# Swapping antibody side chains against a sigma-70 region 4 protein

How does an antibody grip a surface that is both charged and greasy? The site on this target, an RNA polymerase sigma-70 region 4 domain-containing protein, is mostly helical and mixes acidic and basic side chains with nonpolar ones. A binder must compensate the charges it strips of water while fitting the hydrocarbon between them.

Target sequence: MKNTYQLELNKIENKLVVGSAKLLSKVAEAVNDLQNKKPSTKEKQNLLEEIKVGLKAYQELEVLKLHFKGVPNKTIAIDFGLSEARISQLLKKTKAEWLK

Starting antibody Fv: VH: QVQLQESGGGLVNLGGSMTLSCVASGFTFSKYAMSWVRQTPEKTLELVAAISDDGSDTYYPDTLKGRVTISRDNAKKTLYLQMSSLNFEDTALYYCARARLFSYLVAYWGQGTTVTVSS VL: DIELTQSPPSLPVSLGDQVSISCRSSQSLQDRYGFRYLHWYLQKPGQSPKLVIYKTVLRDSGVPDRFSGSGSGTDFTLKISRVAAEDLGLYFCSQTLDLLQTFGSGTKLEIK

The predicted pose of the binder on its target:
């Protein structure tokens, strides 16, 4: 029970770390394109939307990572400048998306 | 100017082995994921292998796993491909390829080195 | 593996024509966030492939604005509004939804 529970937590943490890294890479690519590729106005709008979506998804994964590390919702809320209710909503959404 | 110079191709025997090399210049080699992509005589493009910027992760198509190894030496700015158990379907033009920064999407291609498998 | 089927396999044109090349994927190339992982390459005769369009709509550096990409889900299109001589060659679509990049069957753009 204890070893199985800890092994499952390690798998979840690894999945979230990998997911967060992939989102940051997508954001970094879009930022690099804005800075260095001289995009058209339409291309700029596409890149800005990618950045917005990627950063939002990254924040949601960071909240979920802290949750699985055992950080209380009140502490997460303070660290992110959000309400506990908002943290609870984010956790419910993000668990449904990332956990089975 | 980005340059990728492949070498090590040629005629190889059925069932044999080969090692290809690619020397890179004109960019910071250690920041980019790299790939080997081959083009068959029928002009079909196939990923052979990919490797992360620091070499810690490697990726292979299932059909090639077990007989292909990609590696890199960031100090020498050199990418390598080792293949064994060569068959006629491995006859192709082998490209060294650099991905886009922060990505595995192939963006820059060398000139290629030809491998011909014969009996 | 994700299969990519291009049509037509050969496209004879006159210079100045507007043309479209299609790419169809065996599964959606759009992830849960709406990112689209379909790209286009041009291989001119005797040359290595060059990236033209990435992430469906973004032109690579130095690609003229007569090139545009569109599509979502499984169906994607490359358009060239006024074909120039330097646009002739073999076009490949490609996907990076997973880490195993795969390539389409190819479309040869050639003078009629």
């Amino acid at each position: 029970m204890k070893n199985t529970y800890q092994l499952e937590l390690n798998k979840i943490e690894n999945k979230l770390v990998v997911g967060s890294a992939k989102l940051l890479s997508k954001v970094a690519e879009a930022v690099n394109d804005l800075q260095n590729k001289k995009p058209s106005t339409k291309e700029k709008q596409n890149l800005l939307e990618e950045i917005k979506v990627g950063l939002k998804a990254y924040q949601e994964l960071e909240v979920l990572k802290l949750h699985f590390k055992g950080v209380p919702n009140k502490t997460i809320a303070i660290d992110f400048g959000l309400s506990e209710a908002r943290i609870s909503q984010l956790l419910k959404k993000t668990k449904a998306e990332w956990l089975k | 100017q980005v340059q990728l110079q492949e070498s090590g191709g040629g005629l190889v025997n059925l069932g044999g082995s080969m090692t290809l090399s690619c020397v890179a210049s004109g960019f910071t080699f250690s920041k980019y994921a790299m790939s080997w992509v081959r083009q068959t005589p029928e002009k079909t493009l196939e990923l052979v292998a990919a490797i992360s910027d620091d070499g810690s992760d490697t990726y292979y198509p299932d059909t090639l796993k077990g007989r292909v190894t990609i590696s890199r030496d960031n100090a020498k700015k050199t990418l390598y491909l080792q293949m064994s158990s060569l068959n006629f379907e491995d006859t192709a033009l082998y490209y060294c390829a650099r991905a886009r920064l922060f990505s595995y999407l192939v963006a820059y291609w060398g000139q290629g080195t030809t491998v011909t498998v014969s009996s | 593996d994700i299969e990519l089927t291009q049509s037509p396999p050969s496209l004879p044109v006159s210079l100045g024509d507007q043309v479209s090349i299609s790419c169809r994927s065996s599964q959606s190339l759009q992830d849960r966030y709406g990112f689209r992982y379909l790209h286009w390459y041009l291989q001119k005769p005797g040359q290595s492939p060059k990236l033209v369009i990435y992430k469906t709509v973004l032109r690579d550096s130095g690609v003229p604005d007569r090139f545009s990409g569109s599509g979502s889900g499984t169906d994607f299109t490359l358009k060239i509004s006024r074909v120039a001589a330097e646009d002739l060659g073999l076009y490949f679509c490609s996907q990076t939804l997973d880490l195993l990049q795969t390539f389409g069957s190819g479309t040869k753009l050639e003078i009629k």

All structures and binding effects described here come from computation, not experiment. HC and LC mark the antibody's heavy and light chains, each numbered sequentially; other residues belong to the target. Each design is built on and compared with the baseline, the best design so far.

## LC Asp31 to Asn

Problem: LC Asp31, in CDR-L1, forms a salt bridge with Lys26. Can neutral Asn stand in?

Solution: Predicted affinity falls sharply, and the complex cannot be modelled reliably. Asn has a similar shape, so the charge probably matters in this version of the loop.

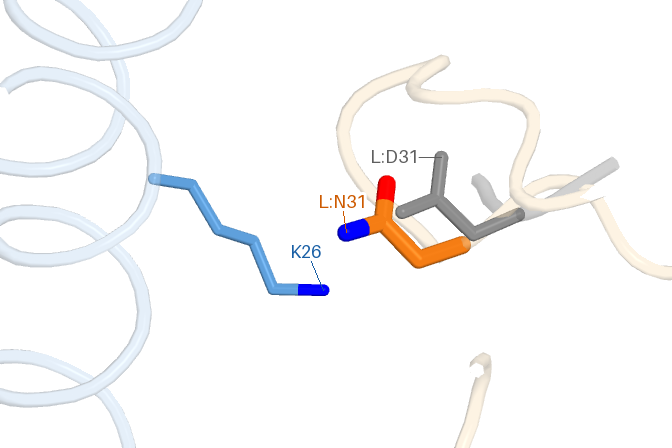
LC Asp31 to Asn beside Lys26, with the old side chain gray, the new one orange and target residues blue. These views use one predicted model apiece and draw its polar contacts as dashes; the description keeps to bonds found in a majority of the models.

## LC Leu58 to Ile

Problem: LC Leu58, in CDR-L2, rests against Glu43 and Leu47. What does its isomer Ile do?

Solution: There is a steep fall in predicted affinity, and no dependable pose. Ile branches nearer the backbone, which may spoil the fit.

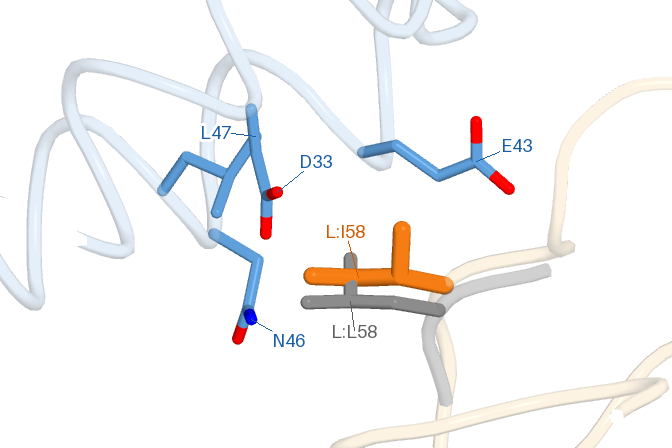
LC Leu58 to Ile with Asp33, Glu43, Asn46 and Leu47.

## HC Phe102 to Arg, LC Asp31 to Asn

Problem: HC Phe102, in CDR-H3, lies against Ala28, Glu29 and Asn32, while LC Asp31 pairs with Lys26. What follows from Arg and Asn, respectively?

Solution: Predicted affinity falls far, leaving the binding mode uncertain. The LC swap is already costly alone, so this says little about Arg.

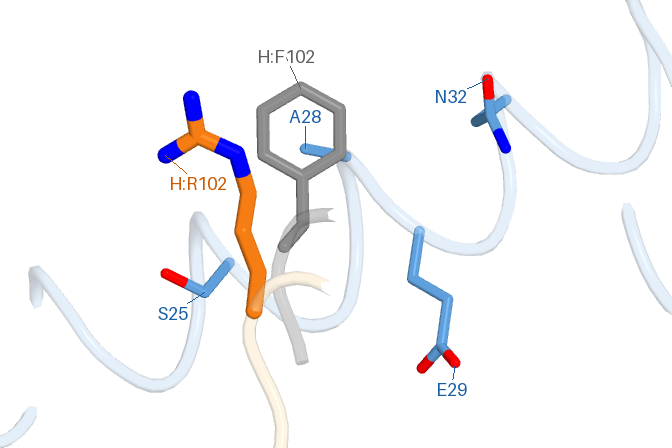
HC Phe102 to Arg with Ser25, Ala28, Glu29 and Asn32.

## LC Tyr33 to His, LC Arg59 to Ser

Problem: LC Tyr33 covers Leu23, Val53 and Ala57. LC Arg59 holds Glu43 by a salt bridge and a backbone hydrogen bond. How do His and Ser compare?

Solution: Predicted affinity falls, and no trustworthy pose emerges. Reduced nonpolar coverage, the missing charge or both could be responsible.

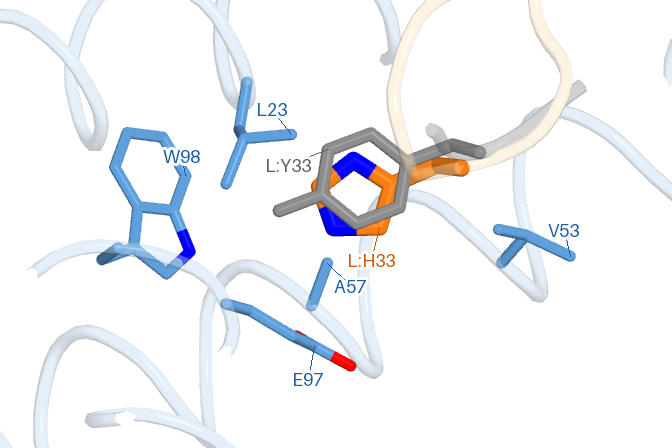
LC Tyr33 to His with Leu23, Val53, Ala57, Glu97 and Trp98.

## LC Arg32 to Tyr

Problem: LC Arg32 hydrogen-bonds to the Glu97 backbone and leans on Trp98. What happens with Tyr?

Solution: Predicted affinity rises, making this the baseline. The ring settles against Lys93 and Glu97, whose hydrocarbon stems plausibly suit a flat aromatic. LC Asp31 loses its salt bridge to Lys26, so that pairing appears dispensable in this setting.

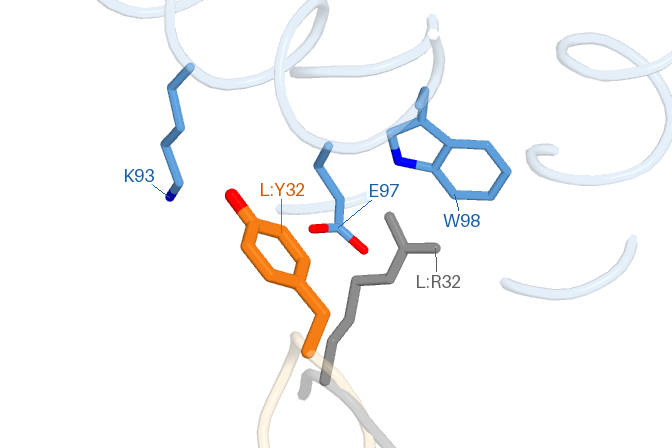
LC Arg32 to Tyr with Lys93, Glu97 and Trp98.

## HC Arg100 to Met, LC Lys55 to Ile

Problem: HC Arg100 forms salt bridges with Glu29 and Asp33, though it sits near positive Lys37. LC Lys55 pairs with Glu50. Can nonpolar Met and Ile serve?

Solution: Predicted affinity falls heavily, with no credible placement. Together the swaps probably leave the target's acids without partners.

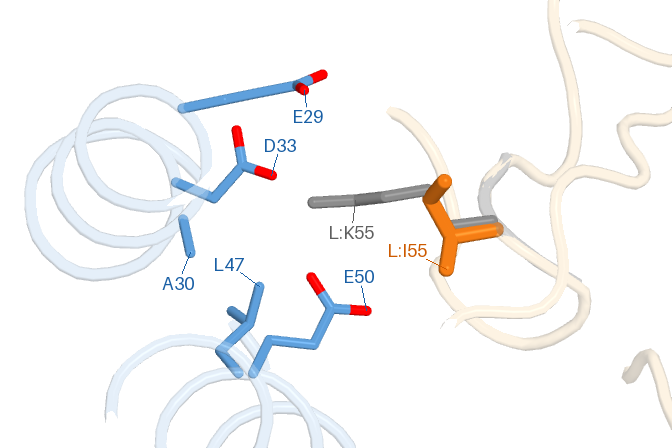
LC Lys55 to Ile, overlaid on the earlier pose, with Glu29, Asp33, Leu47 and Glu50.

## LC Tyr33 to Lys, LC Ser61 to Ala

Problem: LC Tyr33 now touches Leu23 and Ala57 and hydrogen-bonds to Trp98. LC Ser61 hydrogen-bonds to Lys37. What do Lys and Ala bring?

Solution: They bring a large fall in predicted affinity and an unresolved pose. Lys may sit poorly on the nonpolar patch, and Ala lacks a hydroxyl; the effects cannot be separated.

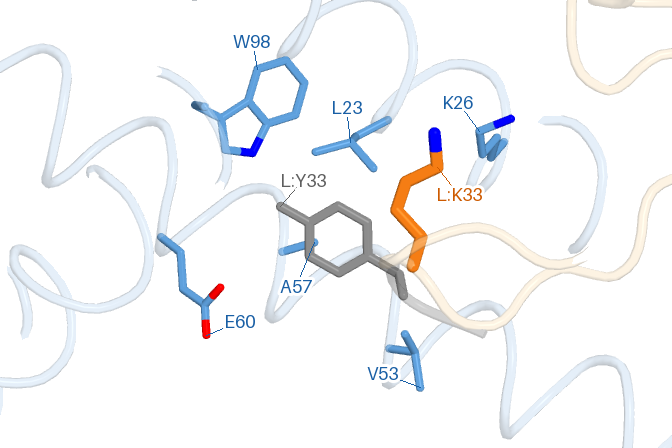
LC Tyr33 to Lys, overlaid on the earlier pose, with Leu23, Val53, Ala57 and Trp98.

## HC Phe102 to Ala, LC Arg36 to Leu

Problem: HC Phe102 covers Ala28, Glu29 and Asn32, whereas LC Arg36 has no lasting target contact. How do Ala and Leu fare?

Solution: Predicted affinity falls steeply, and the docking is unreliable. Losing the ring is the obvious suspect, although LC Arg36 could matter indirectly.

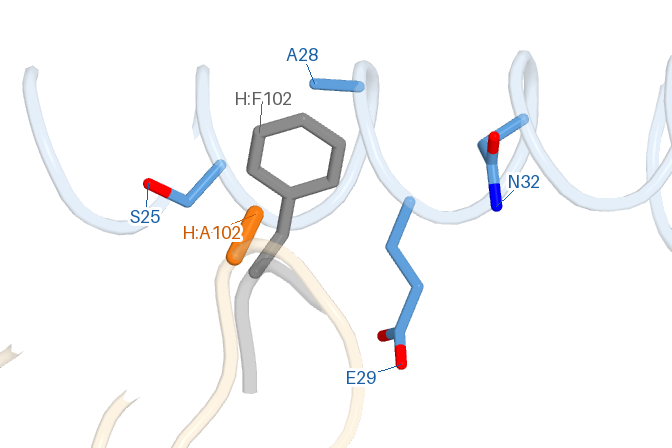
HC Phe102 to Ala with Ser25, Ala28, Glu29 and Asn32.

## LC Arg59 to Thr

Problem: LC Arg59 engages Glu43 through both backbone and charge. What changes with Thr?

Solution: Predicted affinity falls. Thr keeps the backbone bond and trades the salt bridge for a hydrogen bond, while LC Val57 loses contact with Asn46. The neutral bond apparently does not repay those losses.

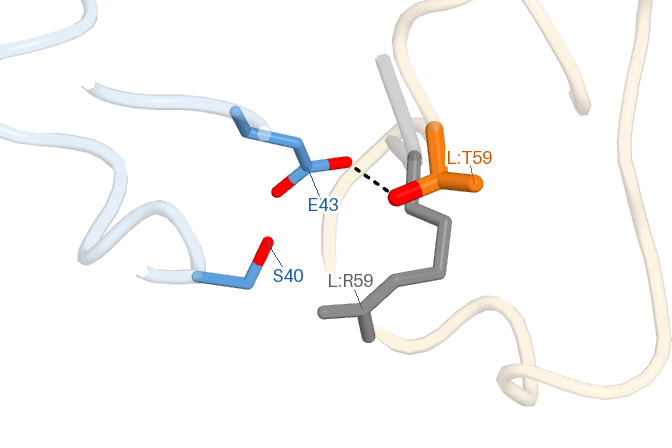
LC Arg59 to Thr with Ser40 and Glu43.

## LC Tyr37 to Asn, LC Tyr54 to Phe

Problem: LC Tyr37 touches and hydrogen-bonds to Lys26, and framework residue LC Tyr54 does likewise with Asp33. Can Asn and Phe replace them?

Solution: The fall in predicted affinity is large, and the pose is in doubt. Asn is probably too short and Phe has no hydroxyl, but either swap could dominate.

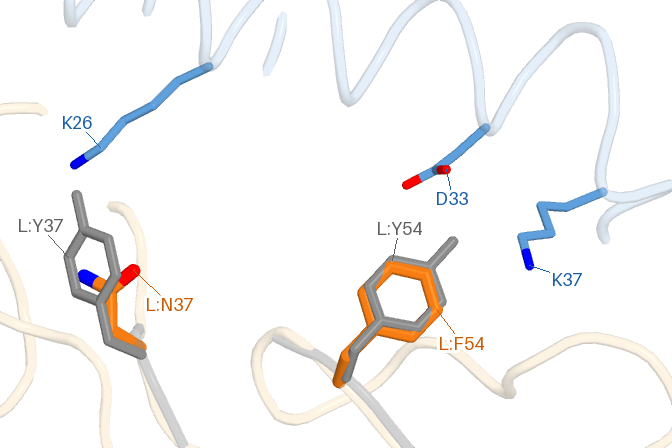
LC Tyr54 to Phe and LC Tyr37 to Asn with Lys26, Asp33 and Lys37.

## HC Arg100 to Asn, LC Phe35 to Trp

Problem: HC Arg100 bridges Glu29 and Asp33, and LC Phe35 nestles among Lys26, Glu50 and Val53. What comes of Asn and Trp?

Solution: Predicted affinity falls sharply, without a convincing complex. Asn cannot form salt bridges, and the bigger ring may crowd its neighbours.

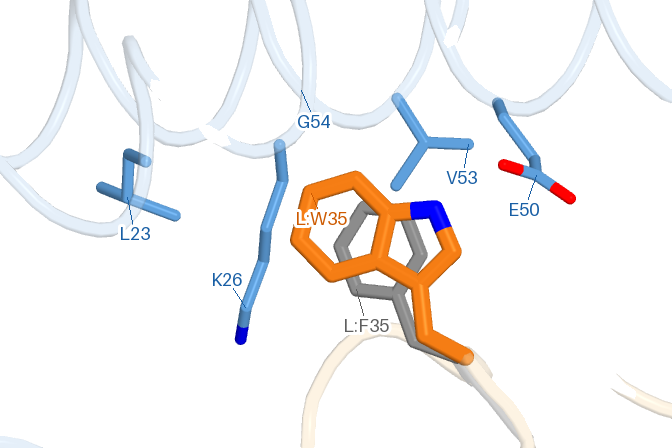
LC Phe35 to Trp with Leu23, Lys26, Glu50, Val53 and Gly54.

## LC Leu58 to Ile, with LC Tyr32 present

Problem: LC Leu58 still touches Glu43 and Leu47. How does Ile behave on this baseline?

Solution: Again predicted affinity falls far. This time the model shows Ile keeping Leu47 but losing Glu43, suggesting that shape and reach matter beyond greasiness.

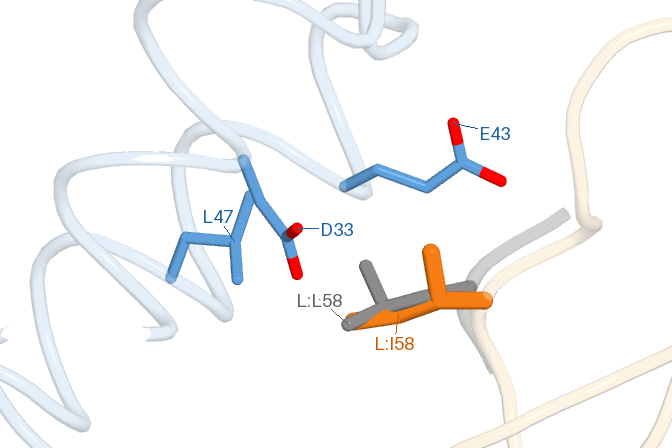
LC Leu58 to Ile with Asp33, Glu43 and Leu47.

## HC Arg100 to Lys, HC Phe102 to Ser

Problem: HC Arg100 pairs with Glu29 and Asp33, beside HC Phe102 on Ala28, Glu29 and Asn32. What if they become Lys and Ser?

Solution: Predicted affinity falls heavily, and the arrangement is uncertain. Keeping the charge is not enough here: Lys may span the acids poorly, or the missing ring may explain everything.

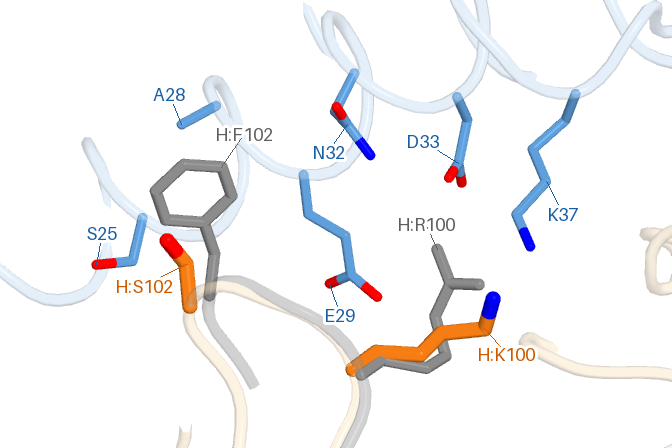
HC Arg100 to Lys and HC Phe102 to Ser, overlaid on the earlier pose, with Ala28, Glu29, Asn32, Asp33 and Lys37.

## HC Arg100 to Tyr, LC Tyr33 to Val

Problem: HC Arg100 serves Glu29 and Asp33, while LC Tyr33 meets Leu23, Ala57 and Trp98. Do Tyr and Val suit these spots?

Solution: A large fall in predicted affinity follows, with no reliable pose. Tyr gives up the charge, and Val is nonpolar but short and cannot hydrogen-bond through its side chain. Both may contribute.

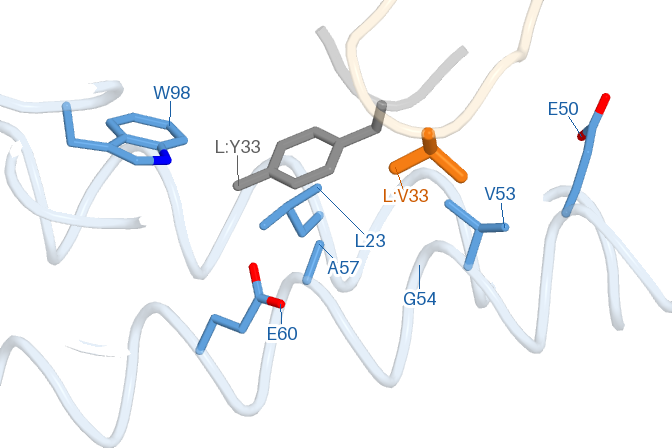
LC Tyr33 to Val, overlaid on the earlier pose, with Leu23, Val53, Ala57 and Trp98.

## HC Ser103 to Asp, LC Ser61 to Lys

Problem: HC Ser103 grazes Glu29, and LC Ser61 hydrogen-bonds to Lys37. What is the effect of Asp and Lys?

Solution: Predicted affinity falls. Asp presses against the likewise negative Glu29, and Lys only brushes Lys37, losing the hydrogen bond. Like charges are a likely cost, though neither swap is isolated.

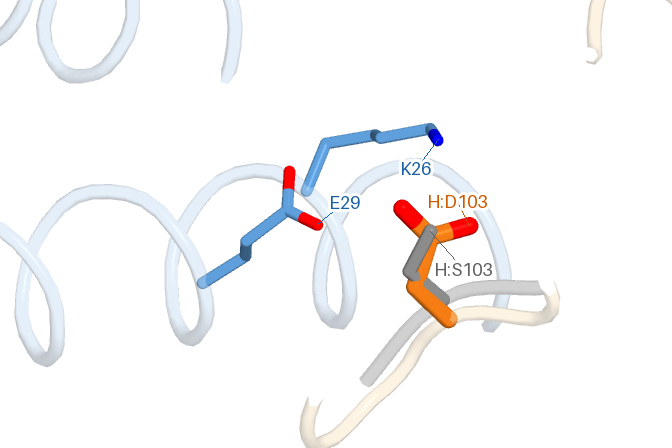
HC Ser103 to Asp with Lys26 and Glu29.

## HC Phe102 to Tyr, HC Tyr104 to Pro

Problem: HC Phe102 sits on Ala28, Glu29 and Asn32, while HC Tyr104 makes no persistent target contact. What do Tyr and Pro do?

Solution: Predicted affinity rises, and both swaps join the baseline. Tyr touches the same residues and Pro stays clear of the target, so contacts do not explain the gain. Pro might stiffen CDR-H3, or the hydroxyl might suit the polar surroundings.

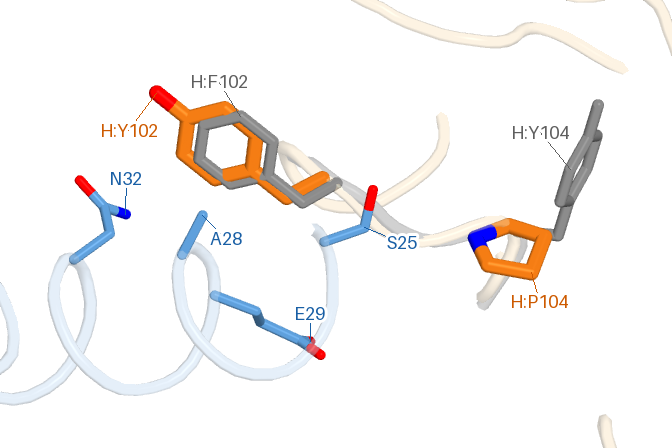
HC Phe102 to Tyr and HC Tyr104 to Pro with Ser25, Ala28, Glu29 and Asn32.

## HC Tyr102 to Phe, LC Tyr37 to Arg

Problem: HC Tyr102 covers Ala28, Glu29 and Asn32, and LC Tyr37 lies against Lys26. How does the design respond to Phe and Arg?

Solution: Predicted affinity falls steeply, and the pose becomes unreliable. Earlier baselines accommodate Phe, so suspicion rests on placing Arg beside positive Lys26, though that swap is not tested alone.

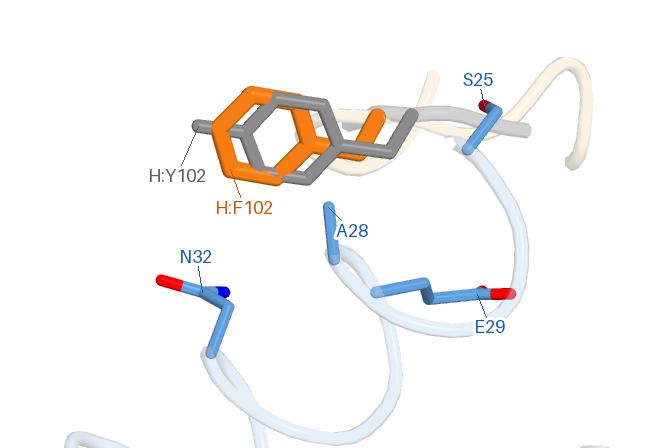
HC Tyr102 to Phe with Ser25, Ala28, Glu29 and Asn32.

## LC Leu58 to Tyr, LC Leu99 to Ile

Problem: LC Leu58 touches Glu43 and Leu47, and LC Leu99, in CDR-L3, skims Lys22. What results from Tyr and Ile?

Solution: Predicted affinity rises, and both swaps are kept. Tyr lies along Glu43, Asn46, Leu47 and Glu50, hydrogen-bonding to Glu50 and the backbones of Asn46 and Leu47. Ile makes no stable target contact. LC Lys55 shifts its packing from Glu50 to Glu29, and LC Arg59 loses its salt bridge to Glu43. Tyr's reach and hydroxyl are the likelier cause, but the pair shares the credit.

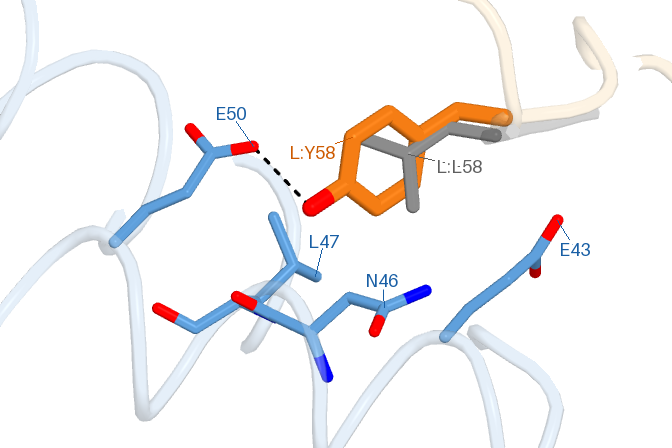
LC Leu58 to Tyr with Glu43, Asn46, Leu47 and Glu50.

## The resulting antibody

The last baseline is the best overall, with a confidently modelled interface and predicted affinity far above the start. It carries HC Tyr102, HC Pro104, LC Tyr32, LC Tyr58 and LC Ile99.

Final sequence: VH: QVQLQESGGGLVNLGGSMTLSCVASGFTFSKYAMSWVRQTPEKTLELVAAISDDGSDTYYPDTLKGRVTISRDNAKKTLYLQMSSLNFEDTALYYCARARLYSPLVAYWGQGTTVTVSS VL: DIELTQSPPSLPVSLGDQVSISCRSSQSLQDYYGFRYLHWYLQKPGQSPKLVIYKTVYRDSGVPDRFSGSGSGTDFTLKISRVAAEDLGLYFCSQTLDILQTFGSGTKLEIK

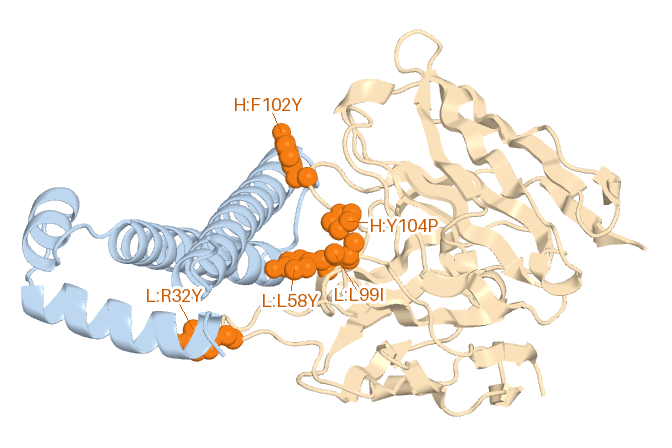
The final complex, target pale blue and antibody pale orange, with side chains that differ from the start as orange spheres.

## What does this target want?

The predictions favor positive side chains facing the central acids: HC Arg100 at Glu29 and Asp33, and LC Lys55 at Glu29 and Glu50. LC Arg59 is preferred to Thr, although it ends up holding Glu43 only by a backbone hydrogen bond.

Aromatic rings carry most of the remaining modelled interface. HC Tyr102 covers Ala28, Glu29 and Asn32; LC Tyr32 lies on Lys93 and Glu97; and LC Phe35 fits among Lys26, Glu50 and Val53. Other tyrosines combine packing with hydrogen bonds: LC Tyr33 at Trp98, LC Tyr37 at Lys26, LC Tyr54 at Asp33, and LC Tyr58 along the helix from Glu43 to Glu50.

The predictions disfavor Ile at LC position 58 most directly. On the less certain evidence of paired swaps, they also argue against shrinking the contact rings, enlarging LC Phe35, replacing the central positive residues, or placing like charges beside Glu29, Lys26 or Lys37.